# Shaping a nanobody against a DUF3786 domain-containing protein

The target is a DUF3786 domain-containing protein, possibly just one domain of it. Its site combines strands, loops and helices, with hydrophobic side chains lying among polar and charged ones.

Target sequence: MANRARMRGFATPKLSFAHRNHRGDLELCVPHRMALLPLSTLRRLARPDRCTAKPSAKIELPALSSVATILGWRFLIFDKTVLETIAAAHAVFTDESGYRLAELNEGPYVTGFLKALQAPAVRRAISADRDDDKPGEPMLLLAPAICFAGLWIRHQDSDKDFILPMDPNLLPAFHNVTPTEVLTALVRASIAVPTDSASAG

Starting nanobody (VHH) sequence: EVQLVESGGGLVQPGGSLRLSCAASGGTFDYLNMGWFRQAPGKEREFVAAIAEVIGFQAYADSVKGRFTISADNSKNTAYLQMNSLKPEDTAVYYCAKANPGGSLDWGQGTLVTVSS

Folding the sequences together gives this model.
Amino acid sequence: MANRARMRGFATPKLSFAHRNHRGDLELCVPHRMALLPLSTLRRLARPDRCTAKPSAKIELPALSSVATILGWRFLIFDKTVLETIAAAHAVFTDESGYRLAELNEGPYVTGFLKALQAPAVRRAISADRDDDKPGEPMLLLAPAICFAGLWIRHQDSDKDFILPMDPNLLPAFHNVTPTEVLTALVRASIAVPTDSASAG
Amino acid sequence: EVQLVESGGGLVQPGGSLRLSCAASGGTFDYLNMGWFRQAPGKEREFVAAIAEVIGFQAYADSVKGRFTISADNSKNTAYLQMNSLKPEDTAVYYCAKANPGGSLDWGQGTLVTVSS
Repeated sequence: MANRARMRGFATPKLSFAHRNHRGDLELCVPHRMALLPLSTLRRLARPDRCTAKPSAKIELPALSSVATILGWRFLIFDKTVLETIAAAHAVFTDESGYRLAELNEGPYVTGFLKALQAPAVRRAISADRDDDKPGEPMLLLAPAICFAGLWIRHQDSDKDFILPMDPNLLPAFHNVTPTEVLTALVRASIAVPTDSASAG
Repeated sequence: EVQLVESGGGLVQPGGSLRLSCAASGGTFDYLNMGWFRQAPGKEREFVAAIAEVIGFQAYADSVKGRFTISADNSKNTAYLQMNSLKPEDTAVYYCAKANPGGSLDWGQGTLVTVSS
């Protein structure tokens, strides 16, 4: 029954998506990976110090890339009949069948992601016309228990990485933040998440 | 309302080239999503090319891939369609379209492209 919950929005946009895709109206674009920071991971990182209460306090944390879990590929869905991105599709890898569609979604993660892609620093980083450096890779970073989503631009040189938060609650939305600053903020915020009497959340 | 002005159509021999332009004005533009469609006499309007410049994405109909190139200049709110290796089958009225907030399209008046000896 967990699969039914993951596919709840899938039924509505899947039916519309399948109908439009059969007509050749839809195009998948802007492939990007999804990365997850589960609450349990964030709390494990907080345990030695309980994530100090002071925002400026130094926290010895691992690299974001070493603790984030890659969930698979996500694509924006462009509708050629209206010339707009209308949704995103999340594909997951399975050993037996390869990649399959796990979820279609609309709404804030699509509109916020599009707004983040418009940022001048992001456009410069992902442009194919860059100098010797390869373009940055756009990734969607999620910490759902804290309601965090951000566009993570990954480079071969990780010192060039940056993240644009898509929600202002924790960090300035649509401003460049380093992966270390993001992880630090998320670890600190994980302490404030209520202890679950309703553990489904 | 947004107004779209196409230009660059005309008569050209097979194998020739044309460049269409579409300038958008009269609206508020957070980003530029524009496309070209064409309609030959007695046929349905068909998709030719689209650009979502803000996300670095272009799409083409199979019939024009490799021959046509769409580009945009966001500072001028203008899309361009470079059409190379033109064939008689490319003869049509070419329409520019622009996406609006709210999911509607604005359409230009069309520019005729004729490919004939």

Numbering runs sequentially along each chain rather than following an antibody scheme. Every structure here is computed, and every gain, loss or neutral effect is an estimate, not a measurement.

## 1. Y31W/N33F/A99I

Binder Y31 and N33, in CDR1, hydrogen-bond to target E84. Y31 also touches target Q118, and N33 bonds to the backbone of target L83. In CDR3, A99 rests against target L83 and E84. What does enlarging all three do?

Result: The modelled interaction gets much weaker, and no reliable pose emerges. Phenylalanine cannot make asparagine's side-chain hydrogen bonds, which may contribute.

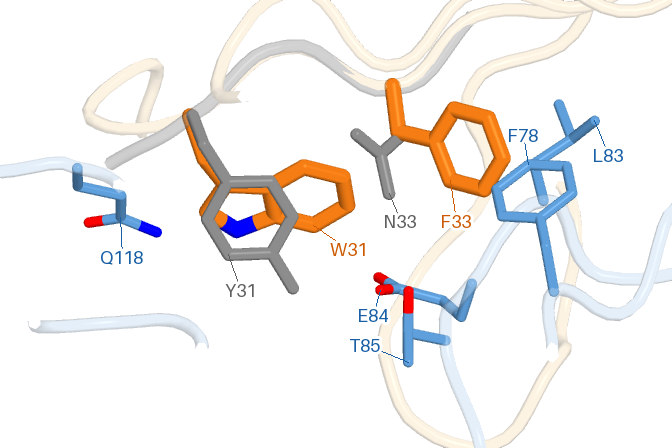
N33F and Y31W are overlaid on the starting pose, with old side chains gray, new ones orange, and target residues, including L83, E84 and Q118, blue. Dashes in these pictures mark polar contacts in a single prediction; some don't hold up in repeat predictions, and the text doesn't count them.

## 2. A50Y

Binder A50, in CDR2, lies against target F78. How does an aromatic ring fare here?

Result: The calculation strongly disfavors it. Y50 touches target F78 and L83, but binder N33 loses its hydrogen bonds to target L83 and E84. The ring probably crowds a closely fitted spot.

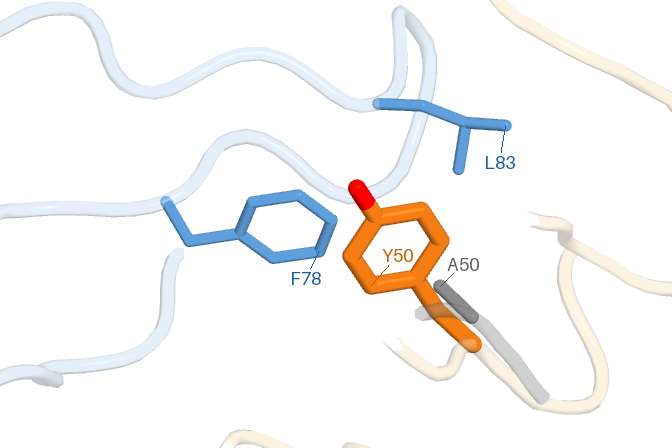
A50Y is shown with target F78 and L83.

## 3. G35N/A97P/N100T

Binder G35 (CDR1) and A97 (CDR3) graze target L83, while N100 (CDR3) grazes target E84. What follows from changing these marginal contacts?

Result: The design is predicted to bind far more weakly and has no dependable pose. Contacts do not explain this; proline or the added bulk at 35 might disturb the nanobody's fold.

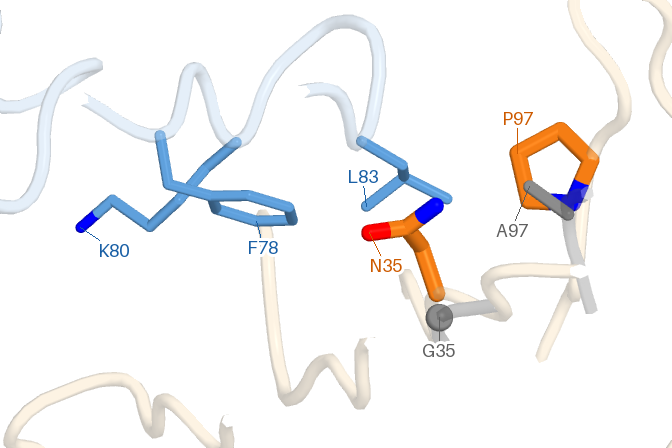
G35N and A97P are overlaid on the starting pose beside target F78, K80 and L83.

## 4. G56F

Binder G56, in CDR2, has no consistent contact with the target. What happens when it becomes phenylalanine?

Result: The modelled interaction gets stronger, and G56F is carried forward. F56 lies against target R123 and I126, and the backbone of binder E53 gains a hydrogen bond to that arginine. The ring likely helps by covering isoleucine and the nonpolar stem of arginine.

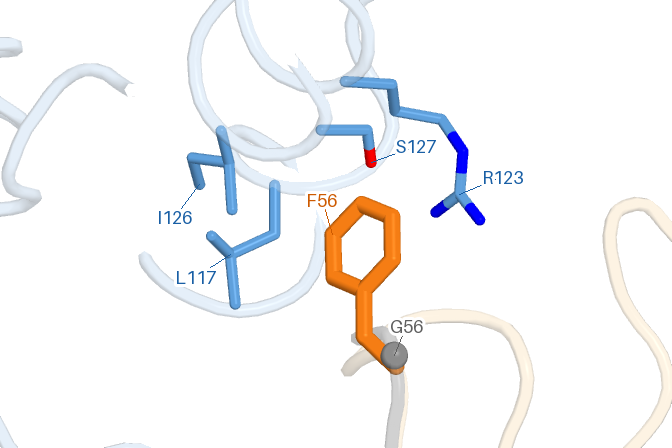
G56F is shown with target L117, R123, I126 and S127.

## 5. F57V

Binder F57, in CDR2, touches target E27, C29 and F78. How does the smaller valine compare?

Result: The mutation is predicted to be harmless but is not kept. V57 retains target C29 and F78, which binder I55 now also touches, perhaps compensating for the missing ring.

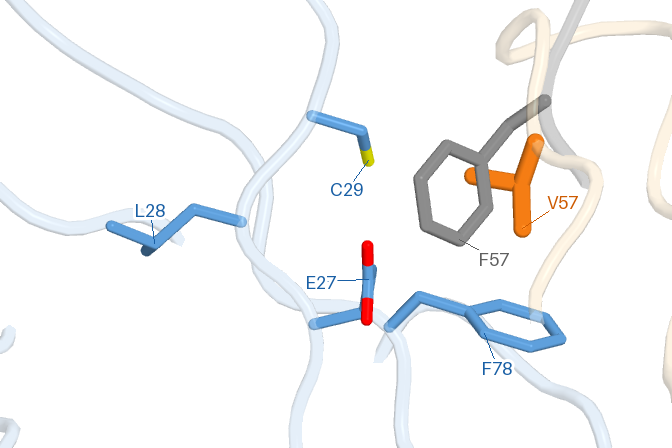
F57V appears beside target E27, C29 and F78.

## 6. N33G/G103L/S104R

Binder N33 hydrogen-bonds to target L83 and E84. In CDR3, G103 brushes target V82 and S104 has no lasting contact. What comes of trimming CDR1 while enlarging CDR3?

Result: This design is predicted to bind more weakly than the best design so far. L103 meets target V82 and E84, while R104 only skims V82. G33 bonds backbone to backbone with target L83 but offers target E84 no side chain, a possible cost.

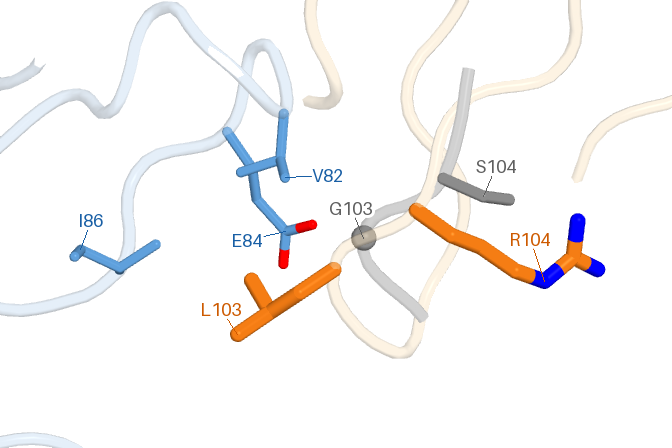
G103L and S104R are drawn with target V82, E84 and I86.

## 7. A52S/V54E/I55F

In the binder's CDR2, A52 touches target F78, and I55 touches target V30 and L117. V54 meets target Q118 and bonds through its backbone to target R123. How does this mix of polarity and bulk fare?

Result: It is predicted to be very harmful, leaving the pose uncertain. A charge or an oversized ring may fit poorly on this largely hydrophobic patch.

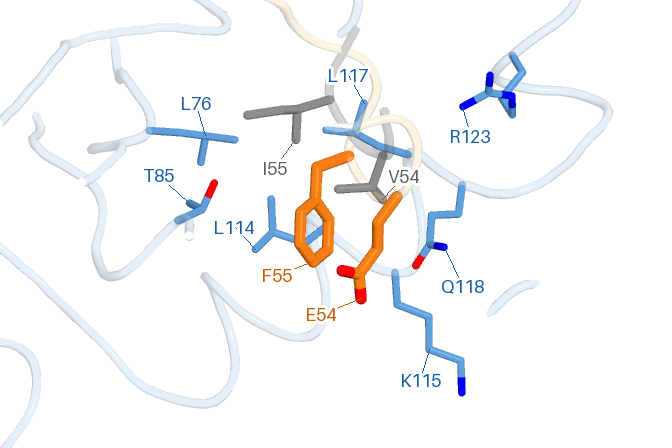
I55F and V54E appear with target L114, L117, Q118 and R123.

## 8. A99G/G102R/G103L

In the binder's CDR3, A99 contacts target L83 and E84, G102 has no stable partner, and G103 brushes target V82. What does redistributing the loop's bulk do?

Result: The design is predicted to bind more tightly, so all three mutations join G56F in the best design so far. L103 rests on target E84 and I86, G99 makes only faint contact, and R102 makes none that persists. Leucine against isoleucine is a plausible source of the gain, though no design isolates it.

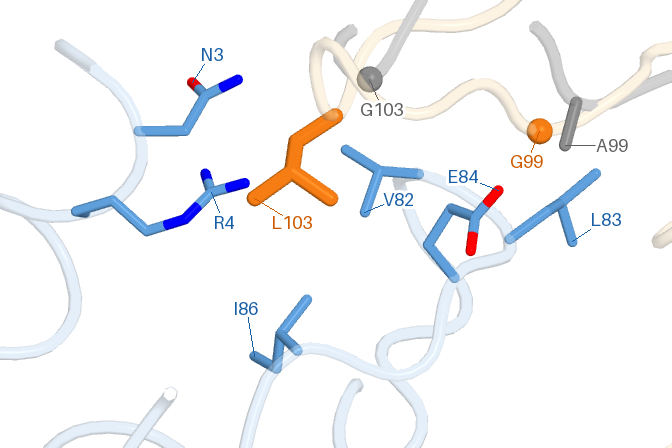
A99G and G103L are shown with target V82, L83, E84 and I86.

## 9. F57V

Binder F57 still touches target E27, C29 and F78. How does valine fare alongside the altered CDR3?

Result: The modelled interaction is again about the same, and F57 stays. V57 keeps target C29 and F78, suggesting that reaching target E27 adds little.

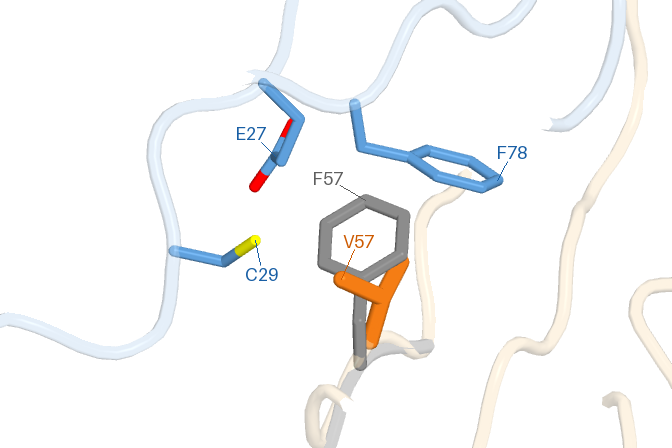
F57V is drawn with target E27, C29 and F78.

## 10. Y31R/F56G/P101G

Binder Y31 bonds to target E84 and touches target Q118, F56 covers target R123 and I126, and P101 in CDR3 grazes target E84. What do an arginine and two glycines bring?

Result: The calculation disfavors them. R31 keeps target Q118 but forms no bond to target E84, despite their opposite charges, whereas the G101 backbone does. G56 loses its hold on the helical surface, a likely cost given design 4.

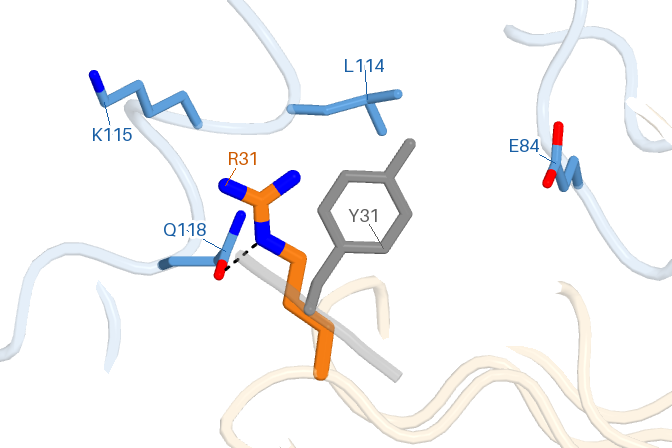
Y31R appears with target E84, L114, K115 and Q118.

## 11. V54Y/L103I/S104I

Binder V54 touches target L114 and Q118, with a backbone bond to target R123. L103 lies on target E84 and I86, and S104 skims target V82. What is the effect of a tyrosine and two isoleucines?

Result: Predicted binding hardly changes, and none is kept. Y54 adds hydrogen bonds to target E84, T85 and Q118, I103 meets target V82 and E84, and I104 finds no regular partner. The new bonds may only repay the cost of displacing water.

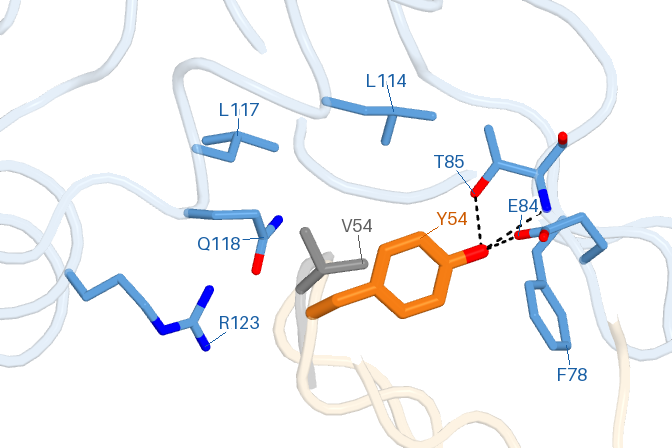
V54Y is shown with target E84, T85, L114, Q118 and R123.

## 12. Y31R/N33G/I55V

Binder Y31 and N33 both bond to target E84, with N33 also holding target L83. I55 sits against target C29, V30 and F78. How does the interface respond to replacing all three?

Result: The modelled interaction gets weaker. R31 scarcely reaches target Q118, G33 has only a backbone bond to target L83, and V55 loses target F78. Both polar and hydrophobic losses may contribute.

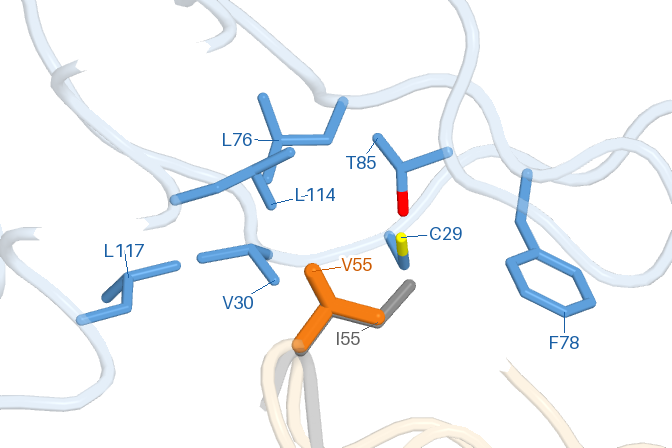
I55V is drawn with target C29, V30, F78 and L117.

## 13. N33R/F56W/F57N

Binder N33 bonds to target L83 and E84, F56 covers target R123 and I126, and F57 meets target E27, C29 and F78. What happens with arginine in CDR1 and both CDR2 rings replaced?

Result: The design is predicted to bind much more weakly, and its pose moves. R33 forms a salt bridge with target E84 and N57 bonds to the backbone of target V30. However, W56 keeps only target I126, and binder Y31 loses target E84 and Q118. The displacement probably outweighs the new bonds.

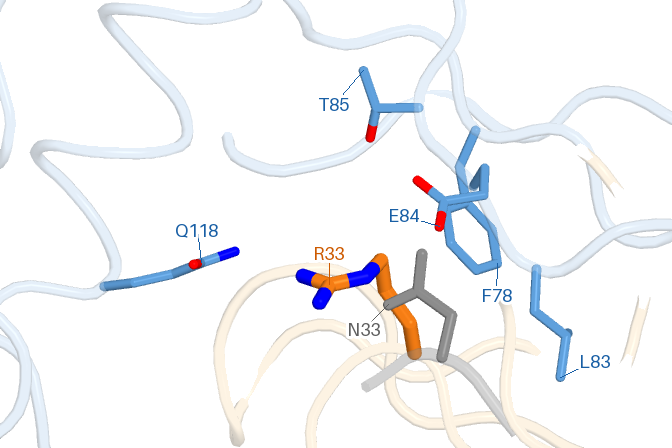
N33R appears beside target F78, L83, E84 and T85.

## 14. M34F

Binder M34, in CDR1, only just reaches target L83. What difference does a ring make?

Result: The calculation is indifferent, so M34 stays. F34 is equally peripheral. Binder N33 loses its bond to target E84, suggesting that this bond alone is not decisive.

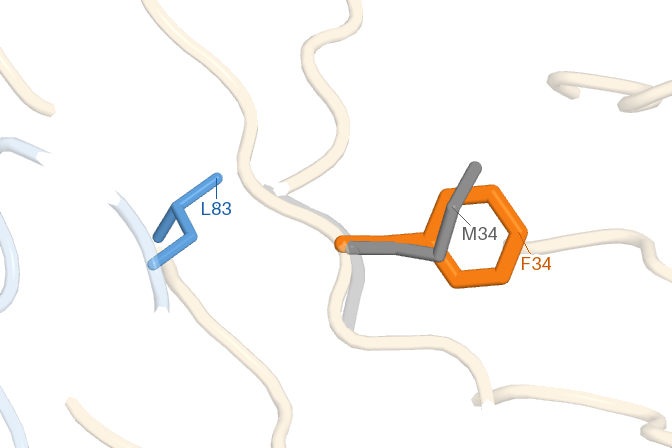
M34F is shown with target L83.

## 15. L103F

Binder L103, in CDR3, rests on target E84 and I86. How does phenylalanine compare?

Result: The swap is predicted to be neutral, and leucine remains. F103 keeps these partners and adds target V82, so the position seems to accept different hydrophobic shapes.

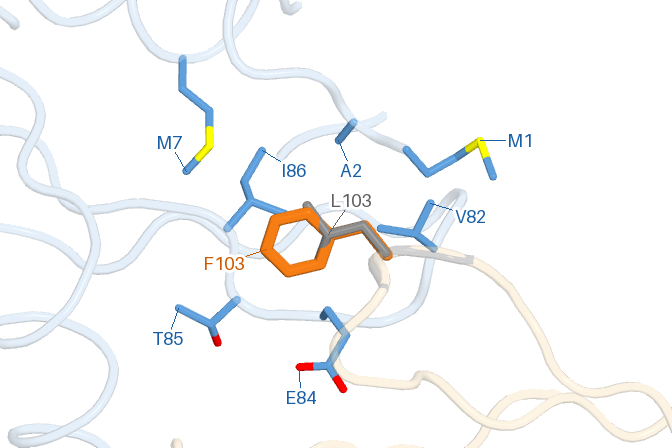
L103F is drawn with target V82, E84, T85 and I86.

## 16. M34I/F56H/L105F

Binder M34 grazes target L83, F56 covers target R123 and I126, and L105 in CDR3 lies along target T81, V82 and L83. What do these replacements do together?

Result: The calculation strongly disfavors the design and cannot place it reliably. Histidine may be too polar at 56, or phenylalanine too bulky at 105, but the effects cannot be separated.

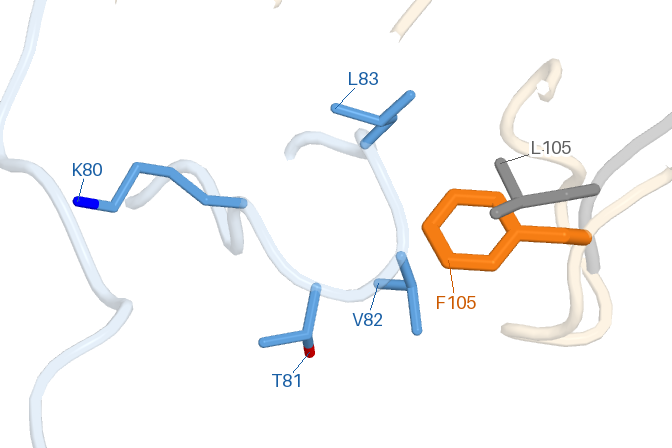
L105F appears with target K80, T81, V82 and L83.

## The overall best design

Design 8, carrying G56F/A99G/G102R/G103L, is predicted to bind far more tightly than the starting nanobody. Confidence in its modelled interface is moderate.

Final sequence: EVQLVESGGGLVQPGGSLRLSCAASGGTFDYLNMGWFRQAPGKEREFVAAIAEVIFFQAYADSVKGRFTISADNSKNTAYLQMNSLKPEDTAVYYCAKGNPRLSLDWGQGTLVTVSS

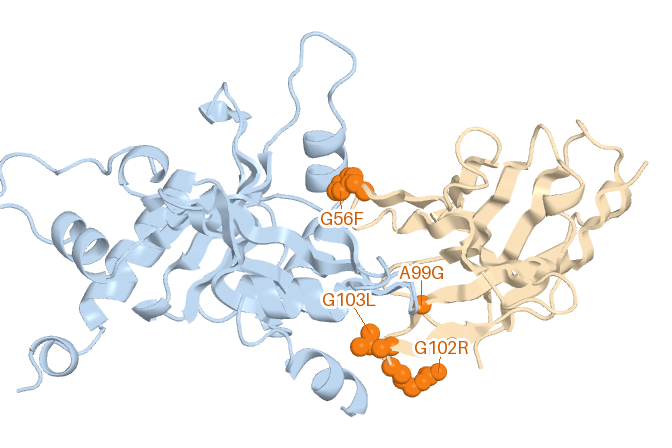
The final complex shows the target in pale blue and the binder in pale orange, with side chains that differ from the start as orange spheres.

## What this target wants from a binder

The predictions favor hydrophobic coverage by the binder's CDR2. Phenylalanine at 56, against target R123 and I126, is the only gain traced to a single mutation. Binder I55 and F57 cover the patch around target C29 and F78, and valine serves equally well at 57.

Along target T81 to I86, the favored binder places polar Y31 and N33 where they can hydrogen-bond to target E84, with N33 also reaching the backbone of target L83. Its CDR3 supplies leucine at 105, leucine or phenylalanine at 103, and a small residue at 99.

The calculations argue against a bulky ring at binder position 50. Every design replacing Y31, N33, I55 or F56 is also disfavored, though always with other mutations present. Extra hydrogen bonds or a salt bridge do not guarantee a predicted gain, so additions that preserve the existing fit look most promising.